A nanobody against the small subunit of nitrite reductase

The target was the small subunit of an NAD(P)H nitrite reductase from Pseudomonadota, or possibly one domain of it: MTEWVKVCSKSELPDDSGVGALVHGHQIALFYQAELDRVFAIDNHDPVMDANVICHGIIGDLKGQWVVASPLLKQHYNLETGQCLEKSELRLRVWPVRVCQDQIEVQWAGA

The starting binder was a nanobody of 113 residues: QVQLQESGGGLVQAGGSLRLSCAASGNISSLNLMGWYRQAPGKEREFVAAINRRGKTKYADSVKGRFTISRDNAKNTVYLQMNSLKPEDTAVYYCASIIGGYWGQGTQVTVSS

Predicted starting complex, target first:
């Protein structure tokens, strides 16, 4: 079963900042990139650090690919696919995101 | 391949200033997002400041208003101006290519009381 879950307003996402959100008990990191006018939703849990820290990461463009760098730059994850750039076996979960009337919604499909 | 070399560290009294430089070599066109991190003895490395290619900046709360990051793209160099230094700013300061995942070797900053 899929649903669109209201998470926060777009105004609560400062430019290039990561915000953690709780959706059905799962921590999701949200990033707003102002130059693209895009919101990304990715798992907040970094399996390498075994901690909910991705929202403290920093996003940037790598040759047309937007990535989040983990807080100590140990891992980089593609914001559209979740693919770890350093370890091909690692992939973070990503969610579809939309903005409806200034509300950010994440498409939740459950487990 | 990117090589990062910091300079400008040293010993300074509290309230003083230092300016750190980071010279980048190699394919610096991929150095879209550059930054400074620091590590005090017995602590984990922490974020200090970042600057993108267009000059947009981000700072840790602990240094906001006292530190200024800047870059000179023609010289492939990133700077950290540190004013109103405090003993708690004592650390090894590292330049980083944030998205490239490259670190410099670090430069020691020691702020005496």
């Amino acid at each position: 079963m899929t649903e669109w879950v209201k998470v926060c307003s777009k105004s609560e996402l400062p430019d290039d900042s990561g915000v953690g959100a709780l959706v059905h008990g799962h921590q999701i990191a949200l990033f707003y990139q102002a130059e693209l006018d895009r919101v990304f939703a990715i798992d907040n849990h970094d399996p390498v650090m075994d901690a909910n820290v991705i929202c403290h990461g920093i996003i940037g463009d790598l040759k047309g690919q937007w990535v989040v760098a983990s807080p100590l730059l140990k891992q980089h994850y593609n914001l559209e696919t979740g693919q770890c750039l350093e370890k091909s076996e690692l992939r973070l979960r990503v969610w579809p995101v939309r903005v409806c009337q200034d509300q950010i919604e994440v498409q939740w499909a459950g487990a | 391949q990117v090589q990062l070399q910091e300079s400008g560290g040293g010993l300074v009294q509290a309230g003083g200033s230092l300016r750190l430089s980071c010279a980048a070599s190699g394919n610096i066109s991929s150095l879209n997002l550059m930054g400074w991190y620091r590590q005090a003895p017995g602590k984990e490395r922490e974020f200090v400041a970042a600057i993108n290619r267009r000059g947009k900046t981000k700072y840790a709360d602990s240094v906001k208003g006292r530190f200024t990051i800047s870059r000179d793209n023609a010289k492939n160099t990133v700077y950290l101006q540190m004013n109103s230094l405090k003993p708690e700013d004592t650390a090894v300061y590292y330049c980083a290519s944030i998205i490239g995942g490259y670190w410099g070797q670090g430069t020691q900053v020691t702020v005496s009381s």

The target site comprised the strand residues Q33, I58 to L62, V67, A69 and H76, together with the loop residues D15 to S17, G57, K63, L72 and L73. It thus offered both acidic side chains and hydrophobic surface. Residues are numbered sequentially along each chain, without an antibody numbering scheme. All structures and effects described here were predicted by computation, and none was tested experimentally. Each step made one swap in the running best, initially the starting nanobody, for which no reliable binding pose was found.

1. The swap I98->P altered the binder's CDR3, where the isoleucine had no assignable contacts. It was expected to reduce affinity and was dropped. The pose remained uncertain, so although proline restricts the backbone and removes a hydrogen-bond donor, the result could not be traced to any interaction.

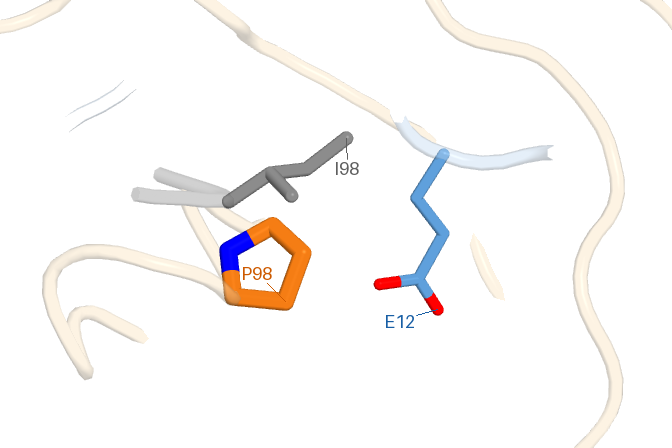
I98->P near target E12, with the old binder laid onto the new pose and the old side chain in gray, the new one in orange and target residues in blue. Dashes in these pictures mark polar contacts in a single prediction; the discussion ignores those that don't recur across predictions.

2. The neighbouring CDR3 isoleucine, also without known partners, underwent I99->S. Expected affinity fell. No dependable pose emerged, leaving the loss of hydrophobic bulk as only a possible explanation.

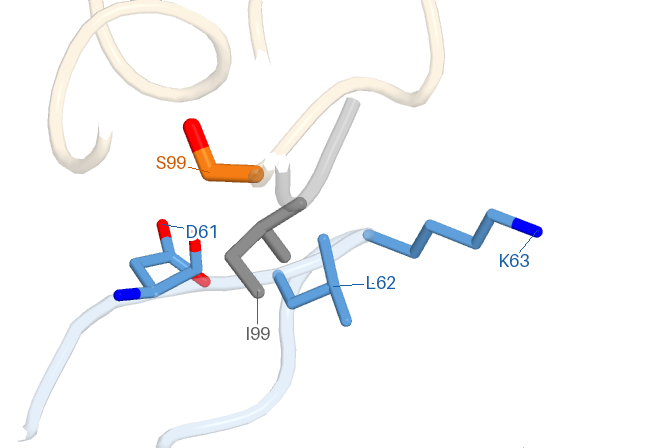
I99->S with target D61, L62 and K63, the old binder laid onto the new pose.

3. In CDR2, R54->G removed an arginine whose contacts were undefined. This swap was expected to reduce affinity and was not kept. It sacrificed a positive charge and made the loop more flexible, but the complex was too uncertain to show whether either mattered.

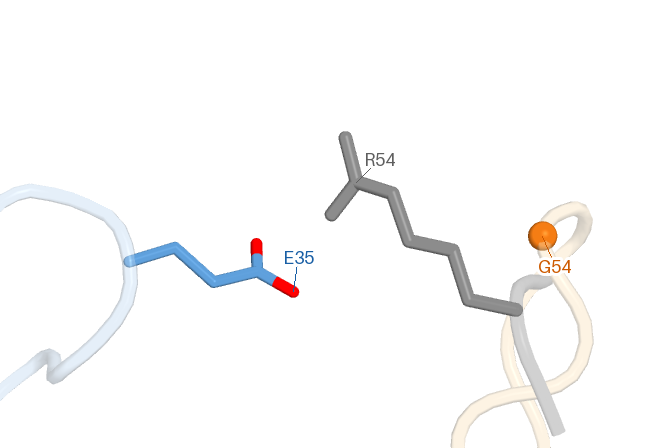
R54->G with target E35.

4. The swap I98->F put an aromatic ring in place of the CDR3 isoleucine, still without established partners. The prediction was for reduced affinity. Again the binder found no convincing placement, and there were no contacts to explain the result.

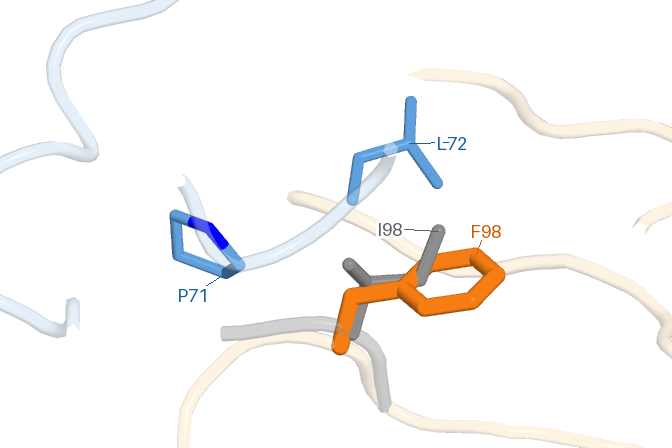
I98->F with target P71 and L72, the old binder laid onto the new pose.

5. With K56->N, a CDR2 lysine of unknown contacts became a neutral amide. Affinity was expected to stay about the same. The pose was still unresolved, so this said little about the lysine's value in a docked binder, and the starting sequence remained the running best.

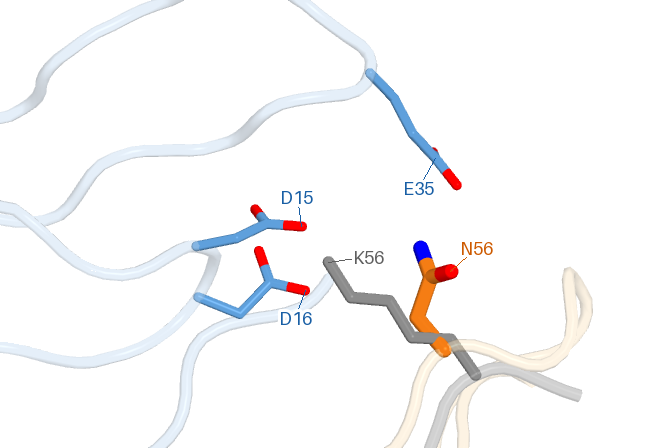
K56->N with target D15, D16 and E35.

6. The swap N52->R introduced a long, positively charged side chain into CDR2, where the asparagine had no assignable partner. It was expected to enhance affinity greatly and became the running best. A defined pose now appeared, in which R52 formed a salt bridge with target D16 and a hydrogen bond to the backbone of target I59. Arginine's guanidinium group can donate hydrogen bonds in several directions, and it probably anchored the binder by linking the acidic loop to the strand.

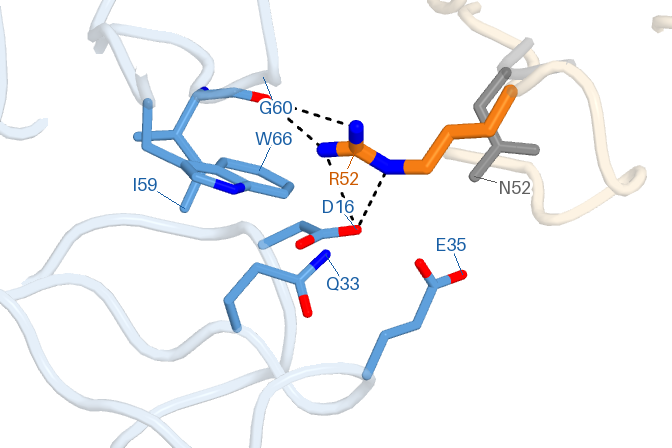
N52->R with target D16, Q33, E35, I59, G60 and W66.

7. In the docked binder, I99 of CDR3 lay against target G60, L62 and V67 and made a backbone hydrogen bond to H76. The swap I99->L was expected to enhance affinity and was carried forward alongside R52. The leucine kept the hydrogen bond and the packing against G60 and L62, but not against V67. Since it gained no partner, the advantage may have come from shape: leucine branches farther from the backbone and might fit the strand with less strain.

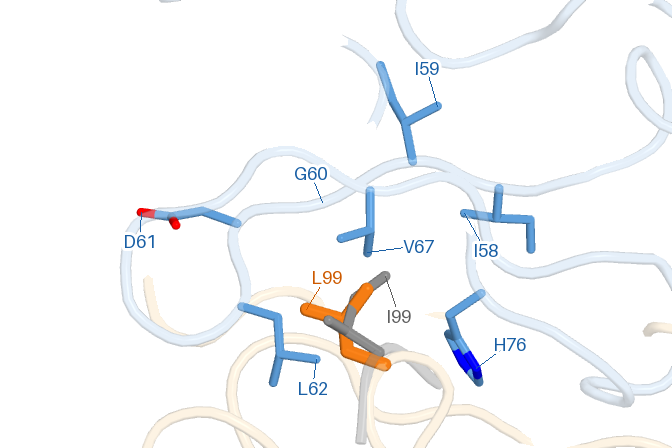
I99->L with target I58 to L62, V67 and H76.

8. L33 in CDR1 only grazed target I58 and I59 before the swap L33->E. A large reduction in affinity was expected, and leucine was retained. The glutamate packed against target I58. Elsewhere, binder R52 gained a salt bridge with target E35 and L99 reached target D61, while framework W103 lost its packing against target L72. The added contacts evidently did not compensate, perhaps because a carboxylate pressed against a hydrophobic side chain gives up water without finding a polar partner.

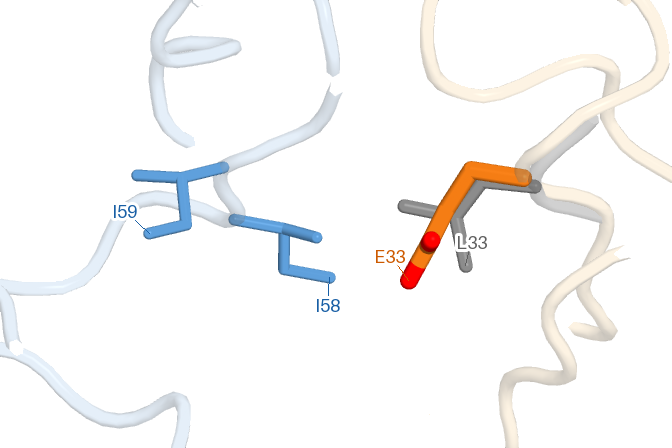
L33->E with target I58 and I59.

9. The swap S30->L enlarged a CDR1 residue that made only slight contact with target L62. Expected affinity was enhanced, and the running best now carried L30, R52 and L99. The leucine also merely brushed L62, but binder K58 in CDR2 gained a hydrogen bond to the backbone of target D16. The local contacts did not explain the improvement, which may have reflected a small adjustment of the whole binder.

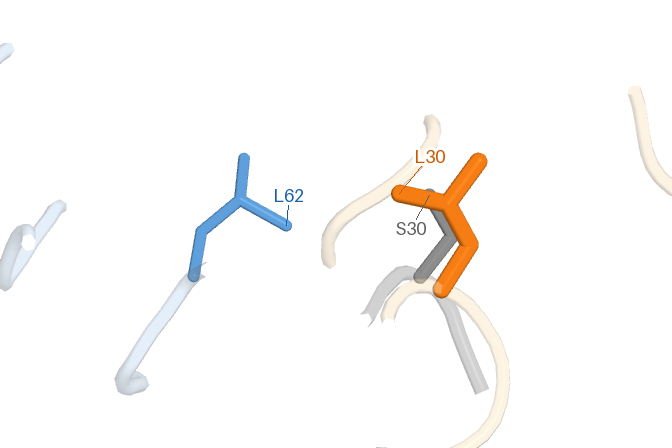
S30->L with target L62.

10. G100 in CDR3 lightly touched target H76. Giving it a side chain through G100->N was expected to reduce affinity sharply. The asparagine made only glancing contact with target L62 and H76, and binder S29 no longer packed against target K63. Glycine allows backbone angles that other residues resist, so the swap may have reshaped CDR3 and disturbed the neighbouring CDR1.

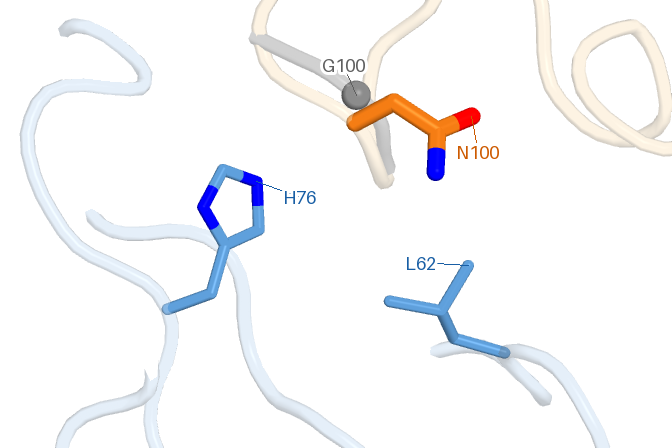
G100->N with target L62 and H76.

11. The swap N27->F replaced a CDR1 asparagine in marginal contact with target K63. It was expected to reduce affinity and was set aside. The phenylalanine found no stable partner on the target, which suggested that the ring added hydrophobic surface without burying it at the interface.

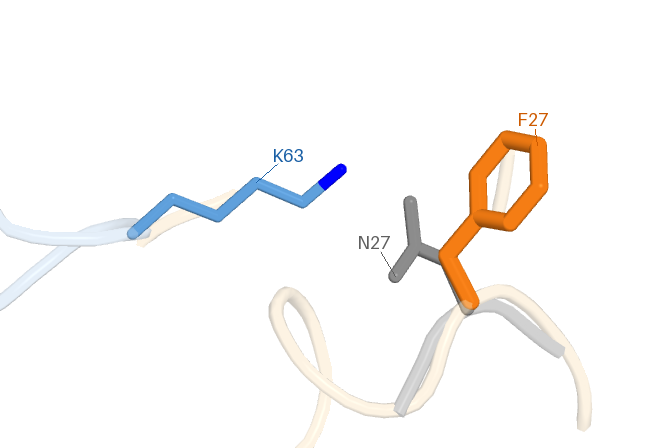
N27->F with target K63.

12. The swap G100->S placed a small polar side chain on the CDR3 glycine that skimmed target H76. Here the expected reduction in affinity was large. Serine touched H76 just as lightly, and the contact between binder S29 and target K63 was lost, as it had been with asparagine. That so small a residue had the same effect supported a need for glycine's backbone freedom or lack of bulk.

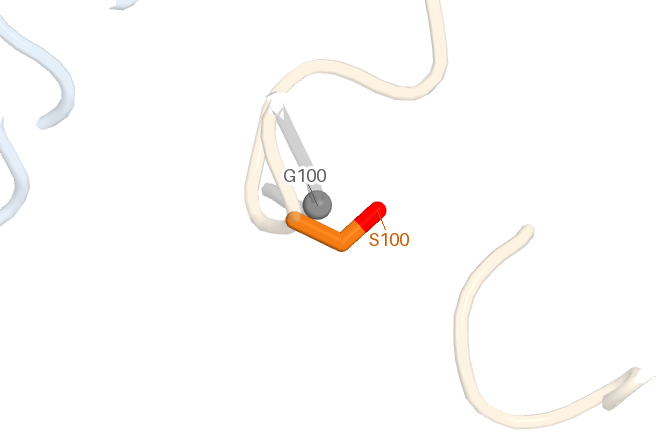
G100->S, with no target residue close enough to be drawn.

13. S29 in CDR1, which rested against target K63, was changed by S29->I. Essentially no change in affinity was expected, and the running best kept its serine. Isoleucine packed against the same lysine, suggesting that this contact depended more on the placement of the loop than on side-chain polarity.

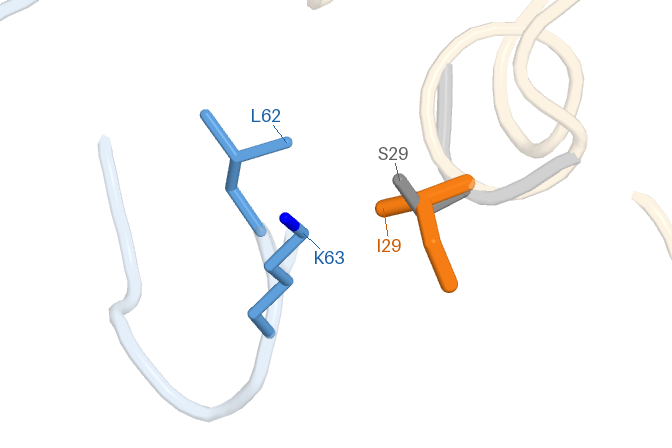
S29->I with target L62 and K63.

14. The swap R52->K preserved the charge of the CDR2 residue that paired with target D16 and hydrogen-bonded to the backbone of I59. It was expected to reduce affinity. Lysine maintained the salt bridge but not the bond to I59, and binder K58 lost its hydrogen bond to the D16 backbone. Charge alone therefore seemed insufficient, probably because lysine's compact amino group could not span the same partners.

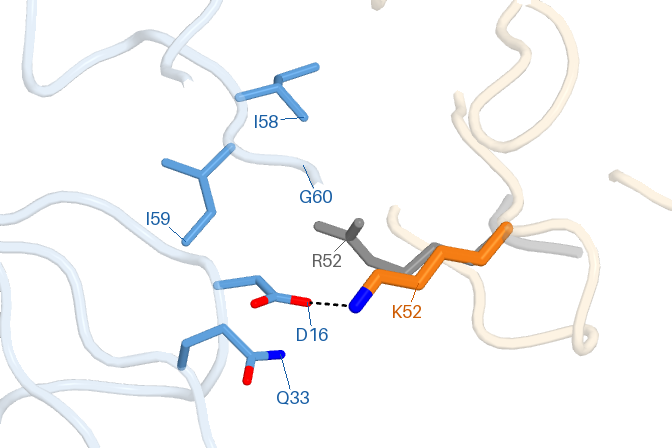
R52->K with target D16, Q33, I58, I59 and G60.

15. With R52->S, the arginine linking target D16 and I59 gave way to a short, neutral residue. Lower affinity was expected. Serine held no lasting contact with the target, presumably for lack of reach and charge. A new hydrogen bond from binder N32 to the backbone of target D61 did not make up the difference.

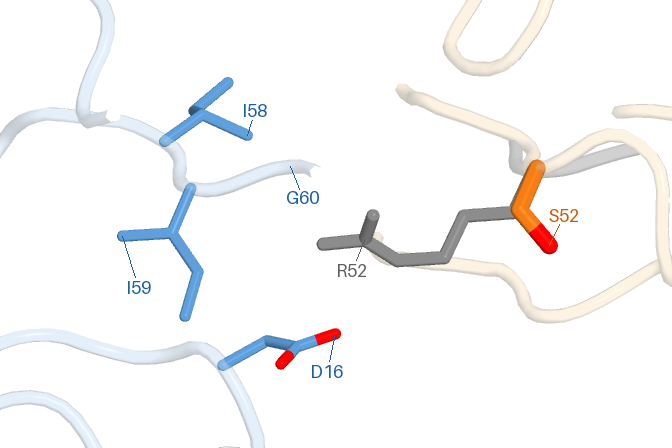
R52->S with target D16, I58, I59 and G60.

16. The swap R52->N exchanged the same arginine, with its bonds to target D16 and I59, for the original asparagine. This was expected to reduce affinity, and R52 stayed. Asparagine made no persistent contact with the target. The loss was smaller than the gain in step 6, possibly because L30 and L99 now helped to support the interface.

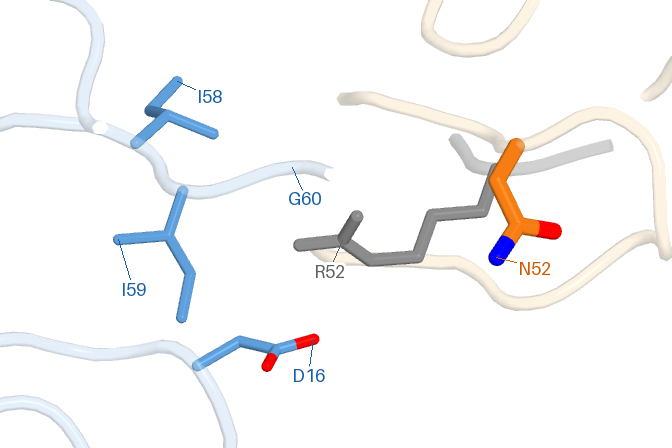
R52->N with target D16, I58, I59 and G60.

17. I98 in CDR3 packed against target I58 and L73 and formed a backbone hydrogen bond to H76. The swap I98->R was expected to reduce affinity severely and was discarded. The variant no longer had a reliable pose. A long, charged side chain was probably incompatible with the hydrophobic patch that isoleucine had covered.

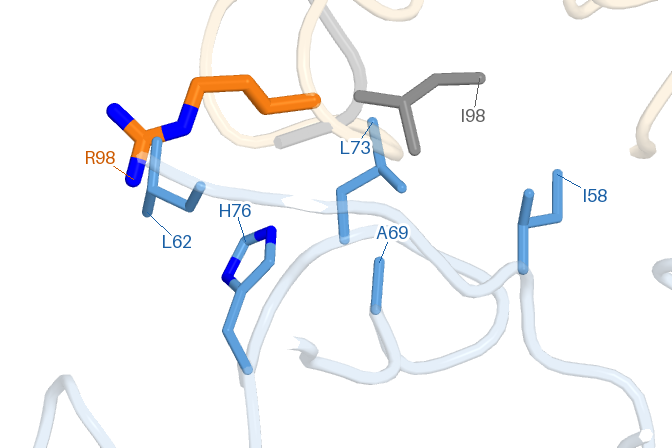
I98->R with target I58, L62, A69, L73 and H76, the variant laid onto the earlier design's pose.

The best design overall was that of step 9, which combined S30->L, N52->R and I99->L: QVQLQESGGGLVQAGGSLRLSCAASGNISLLNLMGWYRQAPGKEREFVAAIRRRGKTKYADSVKGRFTISRDNAKNTVYLQMNSLKPEDTAVYYCASILGGYWGQGTQVTVSS

Its expected affinity was far higher than that of the starting nanobody, although the interface was modelled with only moderate confidence.

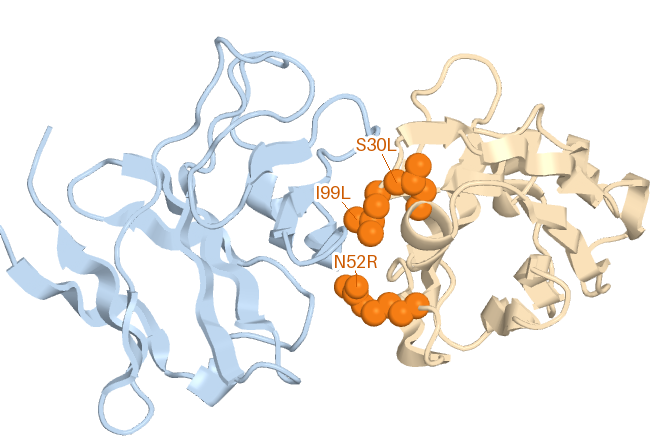
The whole final complex, with the target in pale blue, the binder in pale orange and the side chains that differ from the start as orange spheres.

The predictions favored a binder that met the target's acidic loop with positive charge and its hydrophobic surface with nonpolar side chains. In CDR2, position 52 called for arginine, which engaged both target D16 and the I59 backbone and was not matched by lysine, serine or asparagine. Beside it, binder K56 formed salt bridges with target D15 and D16, and K58 hydrogen-bonded to the D16 backbone, though neither lysine was varied in the docked binder.

In CDR3, the predictions favored isoleucine at 98 against target I58 and L73, leucine at 99 against target G60, and glycine at 100, with residues 98 and 99 making backbone hydrogen bonds to target H76. The framework, which was never varied, extended the hydrophobic contact: binder Y37 lay against target L73, R45 against L72, F47 against I58, and W103 against L72 and L73. In CDR1, leucine was preferred to serine at 30, while position 29 accepted serine or isoleucine beside target K63. The changes most strongly disfavored were glutamate at binder position 33 and arginine at 98, both of which brought charge toward target I58, and either side chain tried at 100. Phenylalanine at 27 was also best avoided, at a smaller predicted cost.